# A nanobody against YybR

An arginine on a helix near the C terminus marks this site on YybR, a putative HTH-type transcriptional regulator from Pseudomonadota. Its neighbours include both acidic and hydrophobic side chains. All structures and effects described here were computed, with each outcome resting on a model's assessment of the interface and none on measurement.

Target sequence: MTKPTQKRGTGCPVTFALDSFGDRWSLIIIRDIMVHGKKTYTAFLESDESIATNILINRLKQLETDGIVKKTRDPENRRSYTYTLTSKGRDLAPVLMEMIRWSGKYDTRPEAMKDAANAITQDPEDFERRLRETAP

Starting nanobody: QVQLQESGGGLVQPGGSLRLSCAASGTGARLSSAGWYRQAPGKERELVASIYSKGGTKYAESVEGRFTISRDNVKNTLYLQMNSLKPEDTAMYYCRDAIHESWGQGTQVTVSS

Here is the predicted structure of the unmutated complex.
Amino acid sequence: MTKPTQKRGTGCPVTFALDSFGDRWSLIIIRDIMVHGKKTYTAFLESDESIATNILINRLKQLETDGIVKKTRDPENRRSYTYTLTSKGRDLAPVLMEMIRWSGKYDTRPEAMKDAANAITQDPEDFERRLRETAP
Amino acid sequence: QVQLQESGGGLVQPGGSLRLSCAASGTGARLSSAGWYRQAPGKERELVASIYSKGGTKYAESVEGRFTISRDNVKNTLYLQMNSLKPEDTAMYYCRDAIHESWGQGTQVTVSS
Repeated sequence: MTKPTQKRGTGCPVTFALDSFGDRWSLIIIRDIMVHGKKTYTAFLESDESIATNILINRLKQLETDGIVKKTRDPENRRSYTYTLTSKGRDLAPVLMEMIRWSGKYDTRPEAMKDAANAITQDPEDFERRLRETAP
Repeated sequence: QVQLQESGGGLVQPGGSLRLSCAASGTGARLSSAGWYRQAPGKERELVASIYSKGGTKYAESVEGRFTISRDNVKNTLYLQMNSLKPEDTAMYYCRDAIHESWGQGTQVTVSS
């Protein structure tokens, strides 16, 4: 198990955020919950970005430790867990939205989808509300 | 999850018309920012038309003036009225919800003389 992110002691709000979700995978997990409605370990493994099992386990534990996700045992299957966002986690919706907007401006690859960035530009309040509704 | 089901495709002669429908269902299902895409054999999927939550629309140049996107918020249904169809419009047509990144399974449109 990888150790928790160490604090760098600066008090910088950018550094604080990066210590929580500044790796390559934490925000993909948050996206999978908010955008795709995923809740289970197996569902997260099916991500198109192909997260490795050891990385996924460690990131879910870190997100739980940081109070961003809540892990609950399935009462009908005690070998299974579901992951939901806390209030702190749901407040990451605007963060994802700004990443999408930035990517929409700069990603010139043929496979780049622009529709989410366009939707945010047209009505950011509707977009955020819809994300929060997926992860209530 | 939002689930999308397209319908209304078929075989039509050049110059004909078709109306595609996309029904949305599931928790939080609303097609507030959505669009139609198409993919012809051997080609990449391309945007045909978009509609946004406040009602603005955008069309691919190749279909502007011939196709009209619309939405029924009561039925949670997205439409594409396709007029003056050409053989080049032959493709699988897909509905997409931009907010949840959801795709439908597609409906085939074939325009042949």

Numbering is sequential along each chain, without an antibody numbering scheme. Each trial modified the reference, meaning the best design up to that point.

## CDR3 and CDR1 around the target's Arg130

In the first trial, H100F+E101Q was expected to be a stronger binder than the start, and it became the reference. In CDR3, His100 had hydrogen-bonded to the target's Thr134. Phe100 gave up that bond but lay against the target's Val35, Arg130 and Thr134. Gln101 stayed on Val35 without the glutamate's hydrogen bond to the target's His36. Added nonpolar contact may have outweighed the lost bonds, though neither replacement was tested alone.

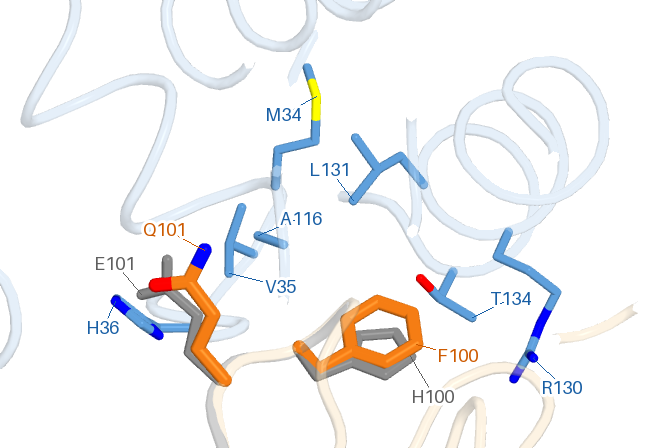
H100F+E101Q near the target's Val35, His36, Arg130 and Thr134, with old side chains gray, new ones orange and target residues blue. Each close-up shows one of several predicted models, with close polar atoms joined by dashes; some don't hold up in repeat predictions, and the text doesn't count them.

R30K+S33G, in CDR1, gave what was predicted to be a much weaker binder. Arg30 had formed a salt bridge with the target's Glu133 and a backbone hydrogen bond to its Arg130. The shorter lysine only rested against Arg130, and Gly33 lost the serine's light touch on the target's Ala119. The binder's Tyr37 and Gln101 also lost contacts, suggesting a wider shift.

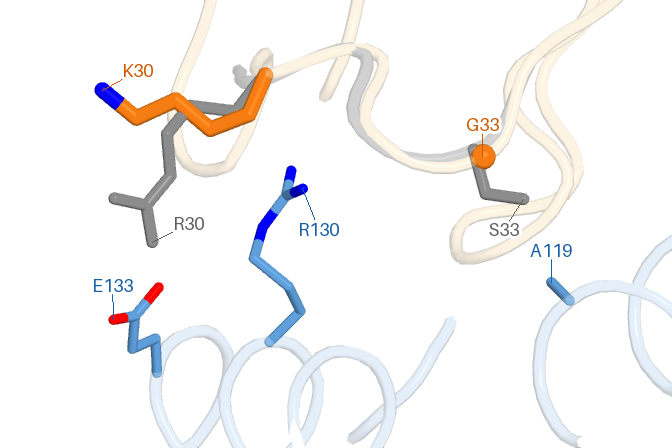
R30K+S33G with the target's Ala119, Arg130 and Glu133.

With S53Y+I99E, expected binding fell sharply, and the model could not place the nanobody reliably. Ser53 in CDR2 had hydrogen-bonded to the target's Asp123, while Ile99 in CDR3 had sat against its Phe127, Arg130 and Leu131. A bulky ring in the first spot or a charge in the largely hydrophobic second could have been responsible.

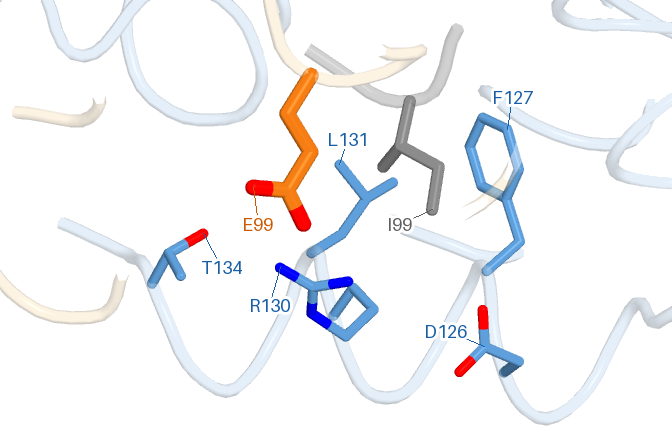
I99E, overlaid on the reference pose, with the target's Phe127, Arg130 and Leu131.

S32T+F100W was expected to be a weaker binder. Thr32 in CDR1 preserved the serine's hydrogen bonds to the target's Asp126 and Arg130, but Trp100 retained only Thr134 among the phenylalanine's partners. The binder's Gly28 and Arg30 lost contacts with Arg130, although its Asp97 gained a salt bridge there. The extra bulk may have displaced the loops.

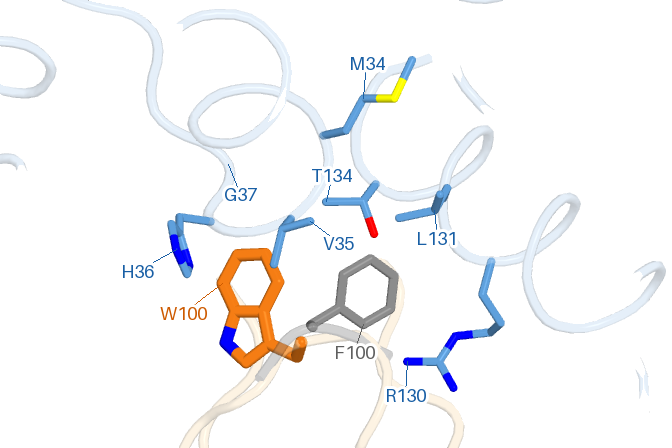
F100W with the target's Val35, Arg130 and Thr134.

A far weaker binder was predicted for R30W+Q101L. Trp30 kept the backbone bond and packing with the target's Arg130, and Leu101 met the target's Val35 as glutamine had. The clearest loss was the salt bridge to the target's Glu133, which the earlier lysine had also failed to make.

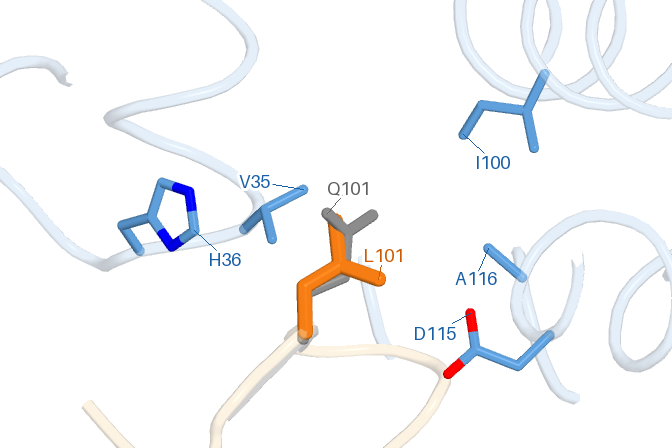
Q101L with the target's Val35, His36 and Ala116.

S32Y+I99L was also expected to bind far more weakly, and its placement was uncertain. Tyrosine was probably too large for the position where Ser32 bonded to the target's Asp126 and Arg130. Leucine kept position 99 hydrophobic but moved the branch point, with an effect that could not be separated.

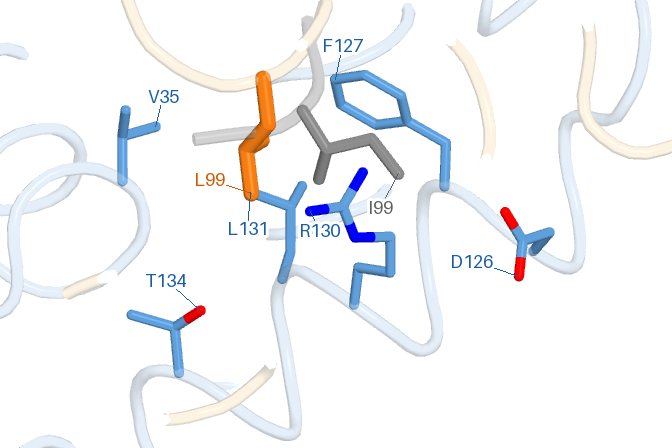
I99L with the target's Phe127, Arg130 and Leu131.

## CDR2 and the flanks of the site

The trial of S32D+Q101F brought a large drop in predicted binding. Asp32 formed a salt bridge with the target's Arg130 but put a negative charge beside its Asp126, whereas neutral serine had bonded to both. Phe101 spread across the target's Val35, His36 and Ala116. Elsewhere, the binder's Tyr37 moved from the target's Met113 to Asp115, and Ser53 lost its packing. Charge repulsion or repositioning may have outweighed the new contacts.

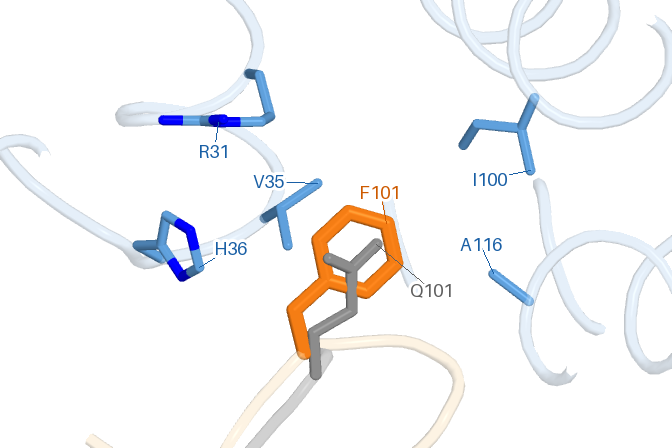
Q101F with the target's Val35, His36 and Ala116.

S33A+Y52S left expected binding about the same, and the reference stayed. Tyr52 in CDR2 had covered the target's Asn118, Ala119 and Gln122, while serine only grazed Gln122. Position 33 remained marginal. The binder's Phe100 and Gly28 lost contacts too, but its N terminus settled against the target's His36 and Lys38, perhaps compensating.

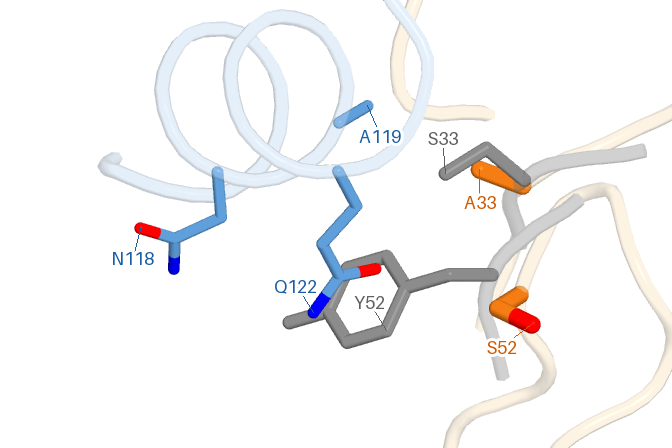
Y52S+S33A with the target's Asn118, Ala119 and Gln122.

K58E+F100L was expected to be a stronger binder and was carried forward. Position 58 in CDR2 had no lasting target contact in either form, and Leu100 only brushed the surface that phenylalanine had packed against. These contacts did not explain the gain. It may have arisen indirectly, since the binder's Arg30 and Asp97 gained salt bridges to the target's Asp126 and Arg130 respectively, although Gly28 lost its backbone bond.

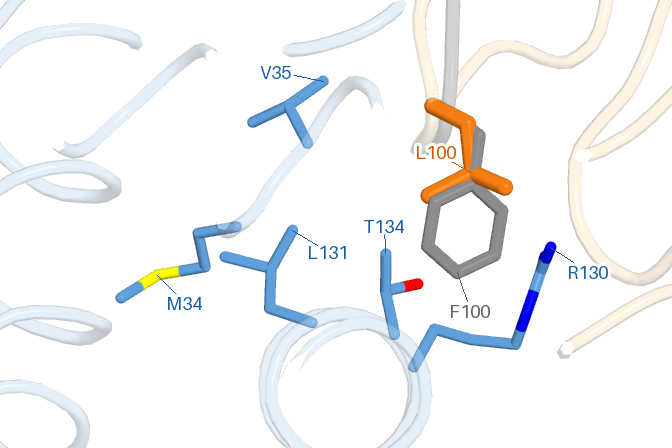
F100L with the target's Val35, Arg130 and Thr134.

For S53G+L100P, the prediction was a much weaker binder with no dependable docking position. Glycine removed the hydroxyl that had bonded to the target's Asp123. Proline replaced a leucine making only light contact, but could have distorted the CDR3 backbone.

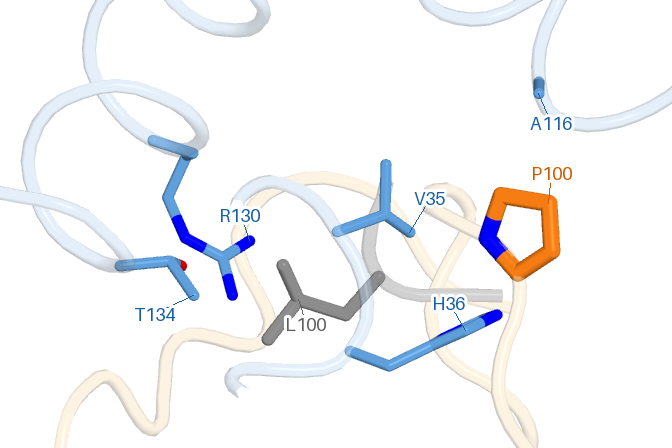
L100P, superimposed on the reference pose, with the target's Val35, His36, Arg130 and Thr134.

## The target's Asp123 and Asp126 and their surroundings

S32H+S53K was expected to weaken binding greatly. His32 bonded to the target's Asp126 but no longer to Arg130. Lys53 traded the hydrogen bond to the target's Asp123 for a salt bridge with Asp126, close to the positive Arg129. The binder's Arg30 lost its own bridge to Asp126, so the lysine seemed to have displaced an existing partner.

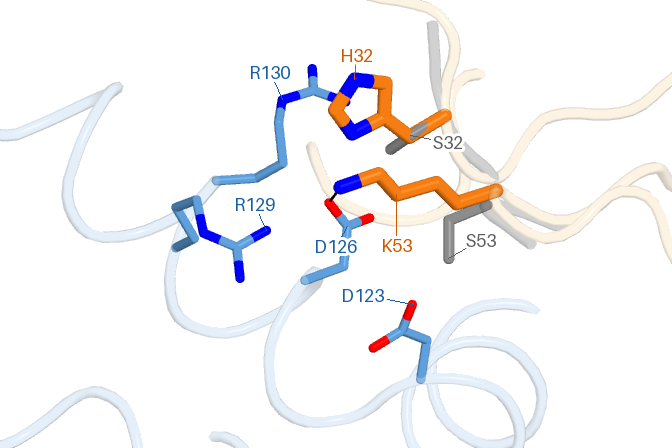
S32H+S53K with the target's Asp123, Asp126, Arg129 and Arg130.

S32Y+Q101V likewise gave a far weaker predicted binder, without a credible pose. Valine shortened a side chain that had reached the target's Val35. Both trials containing Tyr32 ended this way, which cast suspicion on the ring crowding the target's Asp126 and Arg130 without isolating it.

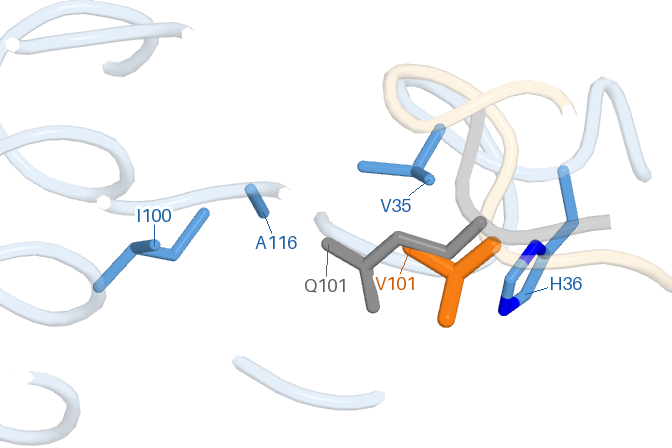
Q101V, placed on the reference pose, with the target's Val35, His36 and Ala116.

Expected binding dropped steeply with S53R+R96N, and the complex could not be modelled with confidence. Arg96 in CDR3 had packed on the target's Met113 and formed a salt bridge with its Asp115, a bridge that neutral asparagine could not make. Arginine at 53 complemented the target's nearby aspartates in charge, but was much larger than the serine fitted against them.

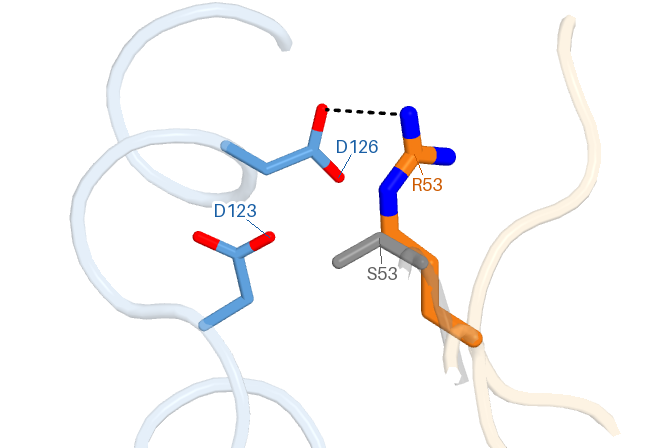
S53R with the target's Asp123 and Asp126.

A29S+I99V was expected to be a stronger binder and became the reference. Val99, smaller than isoleucine but branched at the same carbon, kept the packing on the target's Phe127 and Arg130. Ser29 in CDR1 lightly touched Arg130, where alanine had made no steady contact. The binder's Gly28 regained its backbone bond to Arg130, while Arg96 lost some packing. The loops may have settled more closely around the target's arginine.

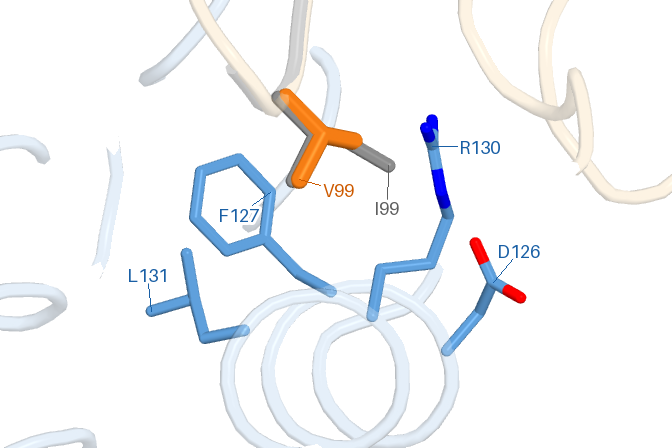
I99V with the target's Phe127, Arg130 and Leu131.

S32K+D97W was predicted to be a far weaker binder, and no reliable pose emerged. Lysine replaced the small hydroxyl between the target's Asp126 and Arg130 with a long positive side chain. Tryptophan removed the charge behind Asp97's salt bridge to Arg130. Either could have disrupted that network.

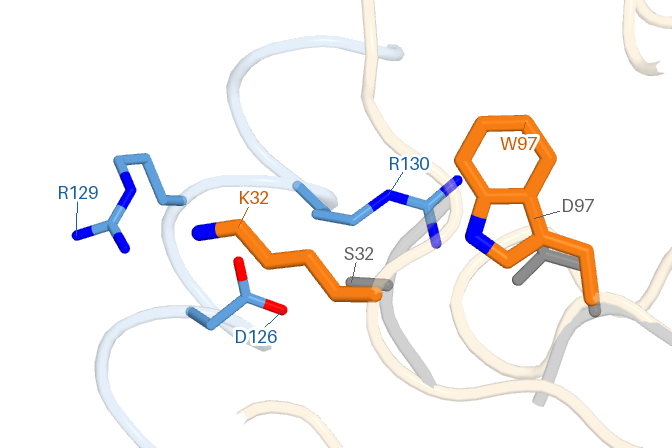
S32K+D97W, overlaid on the reference pose, with the target's Asp126, Arg129 and Arg130.

## What the site favors

The best design carried A29S+K58E+I99V+H100L+E101Q. It had a confidently modelled interface and was expected to be a much stronger binder than the start.

Final nanobody: QVQLQESGGGLVQPGGSLRLSCAASGTGSRLSSAGWYRQAPGKERELVASIYSKGGTEYAESVEGRFTISRDNVKNTLYLQMNSLKPEDTAMYYCRDAVLQSWGQGTQVTVSS

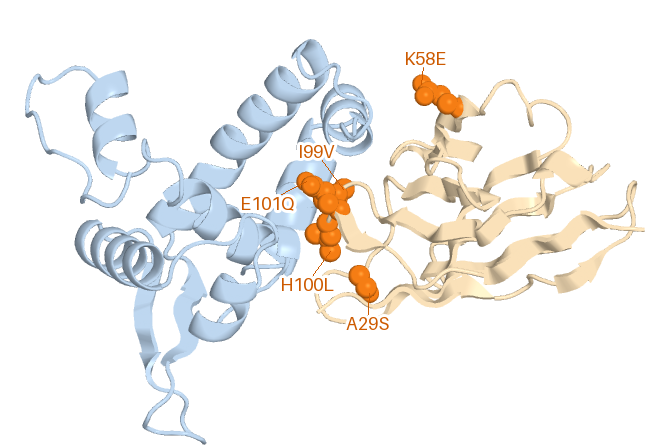
The whole final complex, with the target pale blue, the binder pale orange and side chains differing from the start as orange spheres.

The predictions favored surrounding the target's Arg130 with the binder's Gly28 backbone, a negative Asp97 and a compact, hydrophobic Val99 that also met the target's Phe127. They favored arginine at binder position 30, bridging to the target's Asp126 and Glu133, and small neutral hydroxyls at 32 and 53 for its Asp126, Arg130 and Asp123. On the flank, the binder's Tyr37, Arg96 and Trp103 covered the target's Met113, with Arg96 also pairing with Asp115. Leucine at 100 and glutamine at 101 accompanied predicted gains, while Tyr52 appeared replaceable.

The predictions argued against bulk or charge at binder positions 32 and 53, glutamate at 99, tryptophan or proline at 100, and removing the charges at 30, 96 or 97. Every trial paired two replacements, so these preferences remained inferences.